Shaping a minibinder against a bacterial 2Fe-2S ferredoxin

A lone lysine stood out in the site, its long, positively charged side chain rising from a strand among leucines, prolines and small polar residues. It belonged to our target, a bacterial 2Fe-2S ferredoxin.

The target sequence was: MTMSVKKYDIGWVDAFQSGKLYSIRVAGRKMVLARRGDEFFALRDVCPHQGAKLSSGLLTGEVVAEYPGQQPKLRREGEFLSCPWHGWKIDLRTGCFPLKEPECVRVRRYAVHLEDERVLVALSAKGSLRQSKLD

The starting binder, a helical minibinder of 92 residues, was: NPMVYRAFLILKKIKDLREKVHYAIEFAKIFLRDEGERKGALDMLLSVMEELPEKEREEAYKLYKEFEEKGGTEEAFEKFRDGLFSVVARAQ

The predicted pose of the binder on its target:
């Protein structure tokens, strides 16, 4: 039994390269699709800062150093979407955009499902966080 | 300075200029919080800015001078950061 919202087929998995961003339209909504390895992320294609088209940005990681003297390290490569205008990062796993640190404004995310080597996007924002309705 | 040097090594391997500037800014934010690392952080940013085409490089240097003239504060750095990303976007 499937309790999912309507899913829209946007193409073959192999049509989308890892580490790349794609501008897609799903039921009239503009989205950015990001691929990292075998994971896909879909978000509203508008940066909360000043409205830049996120699909024109790039996938990045983050630089961290937790204490004085620690060598800064690059981690979570491909898990952040860097805005093309000012380089502000959106965390693809949470949708968090730091409008003013430590505060976060969440970018609308859409669930992405892979079925029979097709990429399917659901319009329910709740489906993007968990797929518990499939249990 | 070994921490800034290692950041240089990471940046050297990055070929896409937007990506390189993105990480250079993130490294600089960390280093600028420590007065002993400040010079290295600024040298790193200047080194990355040298990779810009001449017109964009001159524009980036003007933004850097403004950042210095405003006292090199955290607030001034954010304005410099936004401007630098904009310059890099036009260079692509």
């Amino acid at each position: 039994m499937t309790m999912s919202v309507k899913k829209y087929d946007i193409g073959w998995v192999d049509a989308f390269q890892s580490g790349k961003l794609y501008s897609i339209r799903v039921a009239g909504r503009k989205m950015v699709l990001a691929r990292r390895g075998d994971e896909f992320f879909a978000l509203r294609d508008v940066c909360p800062h000043q409205g830049a088209k996120l699909s024109s940005g790039l996938l990045t990681g983050e630089v961290v150093a937790e204490y004085p003297g620690q060598q800064p390290k690059l981690r979570r490569e491909g898990e952040f979407l860097s805005c093309p205008w000012h380089g502000w990062k959106i965390d693809l796993r949470t949708g968090c955009f730091p409008l003013k640190e430590p505060e976060c404004v969440r970018v609308r995310r859409y669930a992405v499902h892979l079925e029979d080597e097709r990429v399917l996007v659901a319009l329910s924002a709740k489906g993007s966080l968990r797929q518990s309705k499939l249990d | 300075n070994p921490m800034v040097y290692r950041a240089f090594l990471i940046l050297k391997k990055i070929k896409d200029l937007r990506e390189k500037v993105h990480y250079a800014i993130e490294f600089a934010k960390i280093f600028l919080r420590d007065e002993g690392e400040r010079k290295g952080a600024l040298d790193m940013l200047l080194s990355v800015m040298e990779e810009l085409p001449e017109k964009e490089r001159e524009e980036a240097y003007k933004l850097y001078k403004e950042f210095e003239e405003k006292g090199g504060t955290e607030e001034a750095f954010e304005k410099f950061r936004d401007g630098l990303f904009s310059v890099v976007a036009r260079a692509q």

Every structure and outcome here came from computation, and nothing was measured at the bench. Each variant carried one swap in the binder and was compared with the baseline, the best design up to that point.

According to the prediction, asparagine in place of Arg6 made the binder better at holding the target. On helix 1, the arginine had only rested against the target's Gln71, while asparagine also hydrogen-bonded to it. That pairing of amides probably helped, although the binder's Arg81 lost a backbone hydrogen bond to target His86. This variant became the baseline.

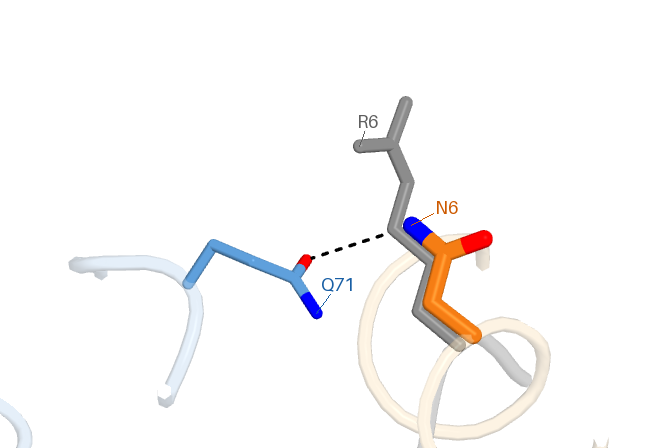
Asparagine (orange) in place of Arg6 (gray), with the target's Gln71 in blue. These views use one predicted model apiece and draw its polar contacts as dashes; the text follows the consensus of the predictions, so the two can differ.

With serine in place of Ala7, predicted affinity stayed at the baseline's level. Alanine had made no steady contact, and serine merely grazed the target's Gln71. The swap was set aside.

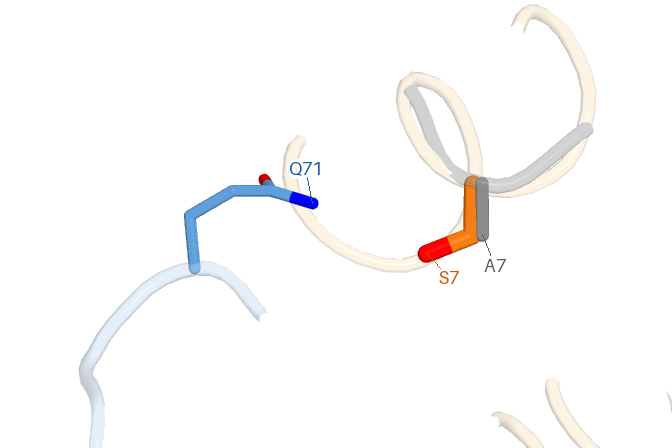
Serine in place of Ala7, with target Gln71.

In the variant with tyrosine in place of Phe31, modelled recognition of the target was intact. Phenylalanine, on helix 2, had lain against target Pro72, whereas tyrosine only brushed Ala65, Gln70 and Pro72. Helix 1 picked up contact with that proline, perhaps in compensation, and Phe31 stayed.

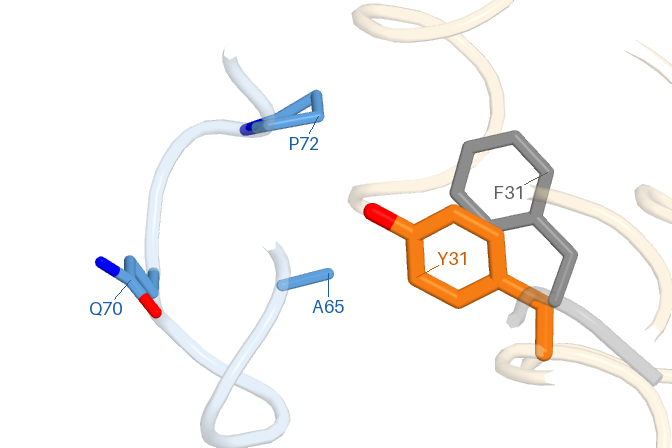
Tyrosine in place of Phe31, with target Ala65, Gln70 and Pro72.

Alanine in place of Met3 was predicted to make the binder worse at holding the target. Methionine had reached both Gly69 and Gln71 in a target loop, but alanine reached only Gln71. A methyl group was probably too short to cover that loop, and the methionine was kept.

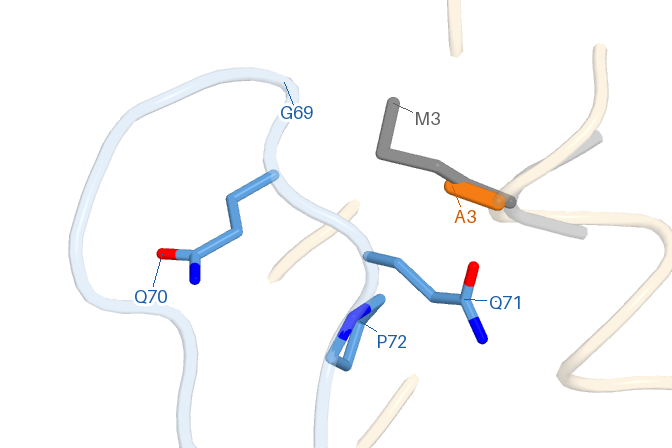
Alanine in place of Met3, with target Gly69, Gln70, Gln71 and Pro72.

With phenylalanine in place of Tyr23, computed affinity fell far below the baseline. From helix 2, tyrosine had nestled against the target's Thr60, Gly61, Val63 and Leu74 and hydrogen-bonded to the Gly61 backbone. The variant could not be placed reliably on the target, leaving no new contacts to inspect. Possibly a bulky ring suited this spot only when a hydroxyl satisfied the backbone beside it. The swap was dropped.

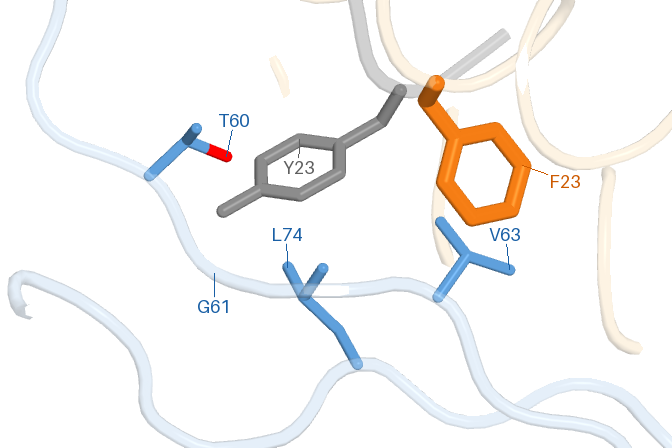
Phenylalanine in place of Tyr23, with target Thr60, Gly61, Val63 and Leu74.

Valine in place of Glu19 left predicted recognition intact. Both side chains leaned on the target's Leu58, suggesting that this contact did not need a charge. The baseline stood.

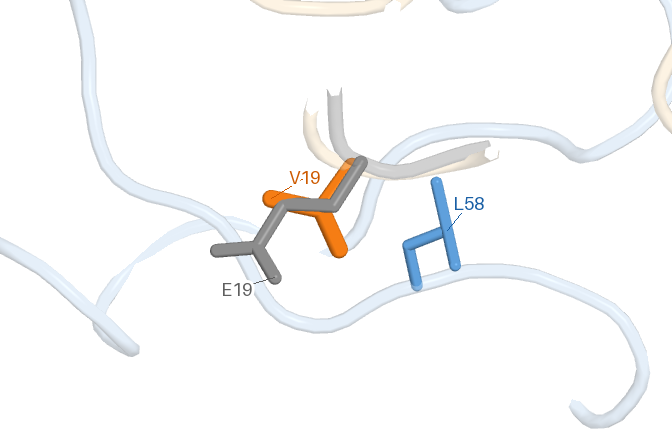
Valine in place of Glu19, with target Leu58.

By the prediction, serine in place of Asn6 weakened the binder's hold. The hydrogen bond to target Gln71 disappeared, and the shorter serine only skimmed Gln71 and Pro72. The binder's Glu26 also lost its hydrogen bond to the backbone of target Val63, so the cost may not have been purely local. Asn6 remained.

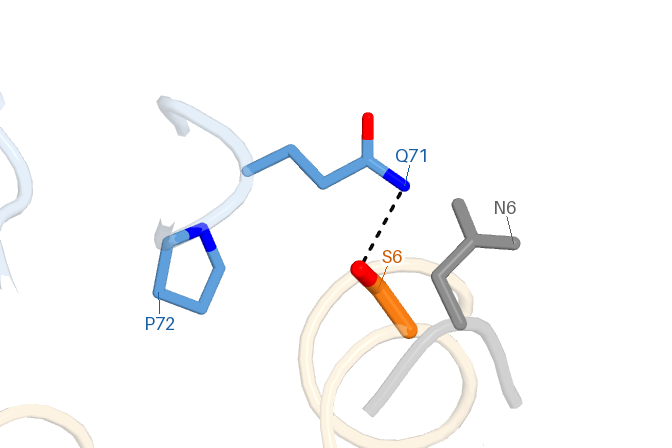
Serine in place of Asn6, with target Gln71 and Pro72.

With phenylalanine in place of Arg81, the baseline's expected affinity was retained. Arginine, on helix 5, had touched the target's Trp88, while phenylalanine found no lasting partner. That contact apparently mattered little, and the swap was not adopted.

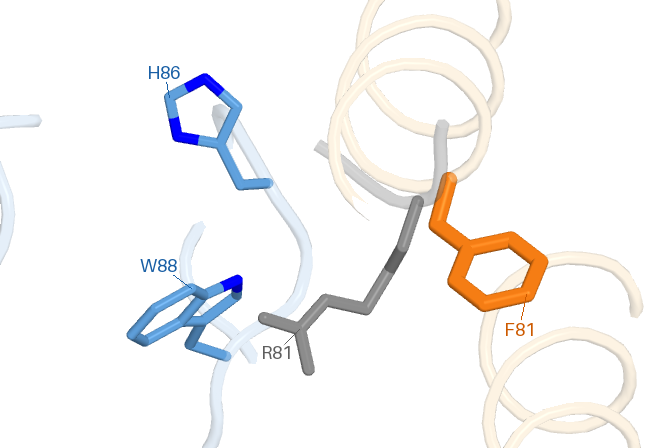
Phenylalanine in place of Arg81, with target His86 and Trp88.

In the variant with glutamine in place of Glu19, computed recognition was about the same. Glutamine kept the contact with target Leu58 and added hydrogen bonds to Thr60 and the Leu59 backbone. However, the binder's His22 lost its hydrogen bond to target Ser82, so gains and losses may have cancelled. Glu19 stayed.

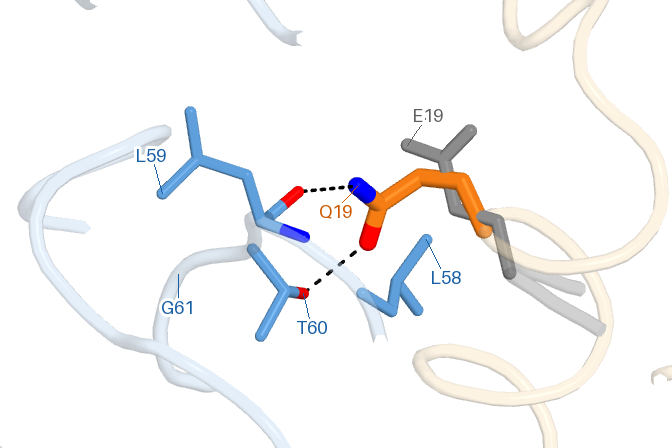
Glutamine in place of Glu19, with target Leu58, Leu59, Thr60 and Gly61.

According to the prediction, alanine in place of Ser86 made the binder no better or worse at holding the target. A hydrogen bond between the serine's backbone and that of target Trp85 gave way to faint contact with Trp85 and His86. The bond seemed dispensable, and the baseline was unchanged.

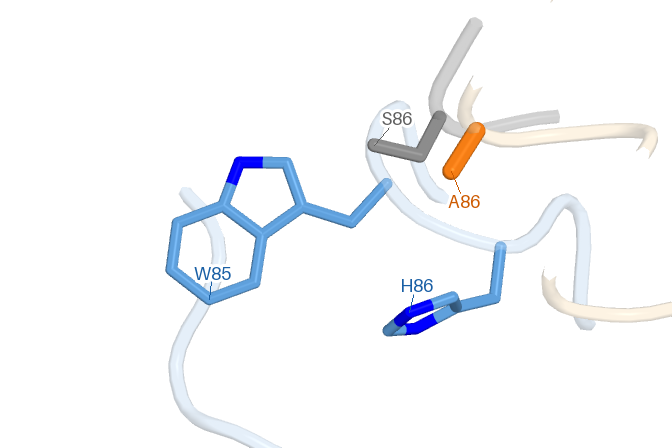
Alanine in place of Ser86, with target Trp85 and His86.

With isoleucine in place of Tyr23, predicted affinity improved over the baseline. Isoleucine gave up the hydrogen bond to target Gly61 but stayed against Val63 and Leu74. That bond was therefore not essential, and its loss alone could not explain the phenylalanine result. A compact, branched side chain may have fitted these aliphatic neighbours without pushing a bare ring toward polar backbone. Ile23 was carried forward alongside Asn6.

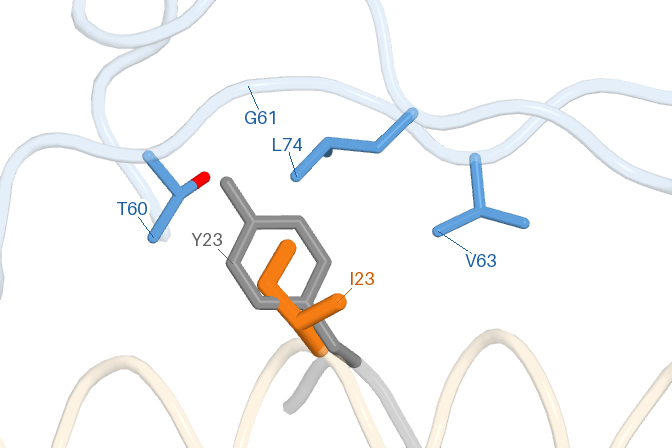
Isoleucine in place of Tyr23, with target Thr60, Gly61, Val63 and Leu74.

In the variant with aspartate in place of Glu26, modelled recognition was better. This helix 2 position kept its salt bridge to the target's lysine, Lys89, and its contact with Val63, but lost the hydrogen bond to the Val63 backbone. The contacts alone did not explain the gain, though a shorter acid has less flexibility to surrender on binding. Asp26 joined the baseline.

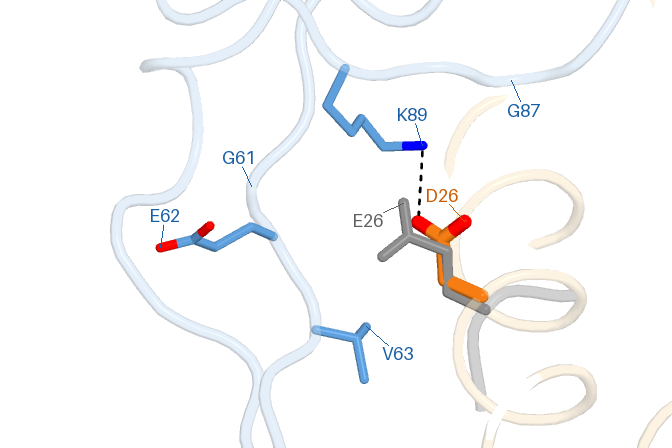
Aspartate in place of Glu26, with target Gly61, Glu62, Val63, Gly87 and Lys89.

Valine in place of Ile10 made the binder's predicted hold neither better nor worse. Both residues reached the target's Leu74 from helix 1, so the extra carbon appeared unimportant. Ile10 was kept.

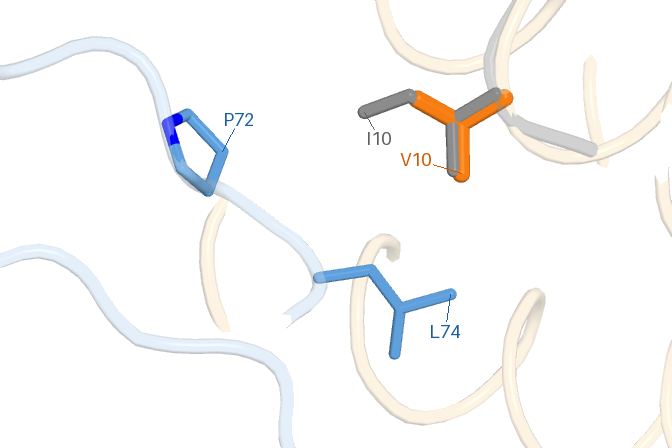
Valine in place of Ile10, with target Pro72 and Leu74.

With aspartate in place of His22, computed affinity dropped sharply from the baseline. Histidine, on helix 2, had covered target Leu58 and hydrogen-bonded to Ser82. Aspartate preserved that bond and even gained a salt bridge to Lys89, but no longer touched the leucine. Losing the ring, and burying another negative charge near the binder's Asp26, may have cost more than the ion pair returned. His22 remained.

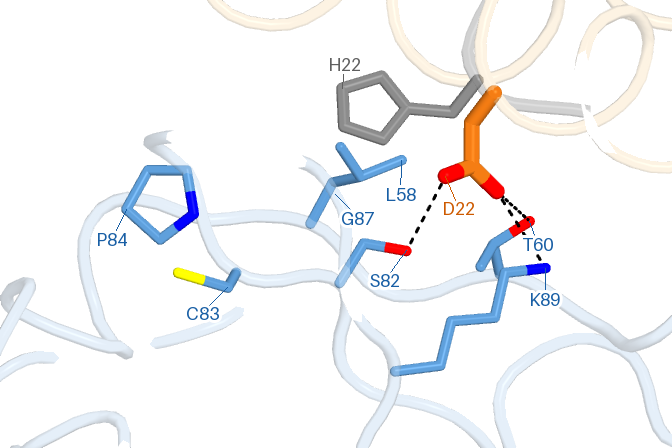
Aspartate in place of His22, with target residues including Leu58, Ser82 and Lys89.

In the variant with isoleucine in place of Phe85, predicted recognition was intact. The ring, on helix 5, had spread across the target's Trp85, His86 and Gly87, while isoleucine met only His86. The broader coverage seemed to add little, and the baseline stood.

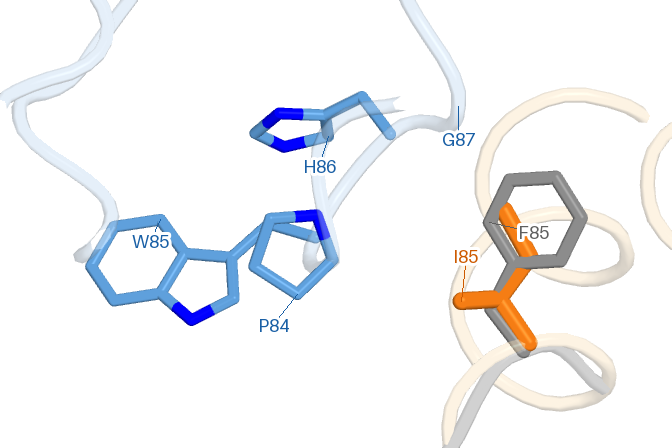
Isoleucine in place of Phe85, with target Pro84, Trp85, His86 and Gly87.

The prediction for leucine in place of Phe85 was that the binder held the target about as well as before. Leucine also touched only target His86, suggesting that hydrophobic side chains of several shapes would serve here. Phe85 stayed.

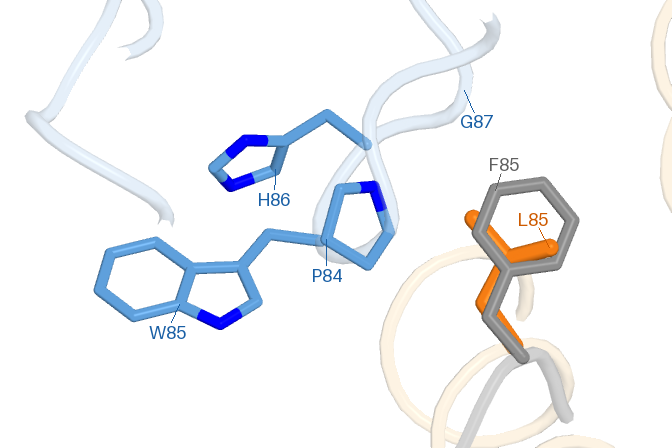
Leucine in place of Phe85, with target Pro84, Trp85, His86 and Gly87.

With serine in place of Asn6, now on the baseline carrying Ile23 and Asp26, expected affinity was retained. Here asparagine only rested against target Gln71, while serine both touched it and hydrogen-bonded to it. The swap that had earlier removed a hydrogen bond now supplied one, which may explain the different outcome. It brought no gain, so Asn6 was kept.

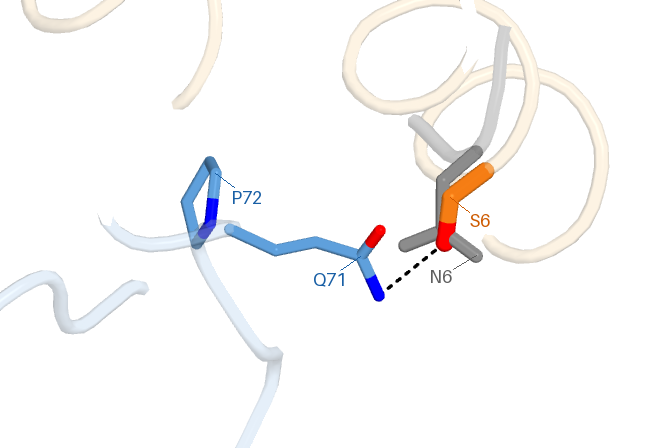
Serine in place of Asn6, with target Gln71 and Pro72.

The best design overall thus carried asparagine in place of Arg6, isoleucine in place of Tyr23 and aspartate in place of Glu26. It was predicted to bind far better than the starting design, and its interface was modelled with confidence.

Its sequence was: NPMVYNAFLILKKIKDLREKVHIAIDFAKIFLRDEGERKGALDMLLSVMEELPEKEREEAYKLYKEFEEKGGTEEAFEKFRDGLFSVVARAQ

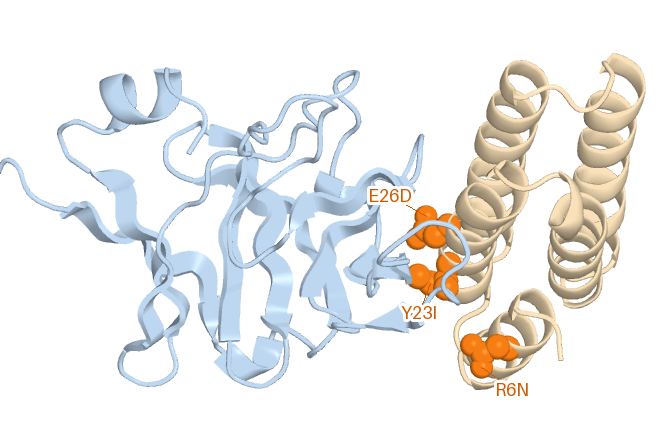
The whole final complex, with the target in pale blue, the binder in pale orange and the side chains that differ from the start as orange spheres.

So what did this target want from a binder? The predictions favored an interface carried by helix 2, with histidine at position 22 against the target's Leu58 and Ser82, a branched aliphatic residue at 23 against Thr60, Val63 and Leu74, and a short acid at 26 paired with Lys89. Around them, the binder's Arg18 hydrogen-bonded to the backbone of target Ser56 and Gly57, while its Phe27, Ile30 and Phe31 covered the patch formed by target Val63, Ala65 and Pro72, although those binder positions were never varied.

On helix 1, the predictions favored a long side chain at position 3 and a small polar one at 6, both facing target Gln71, with asparagine more dependable than serine. Binder positions 7, 10, 19, 31, 81, 85 and 86 tolerated the swaps tried. The choices to avoid were alanine at 3 and, above all, phenylalanine at 23 and aspartate at 22. An added hydrogen bond or salt bridge was no guarantee of better predicted binding, and the fit of the side chain seemed to matter at least as much.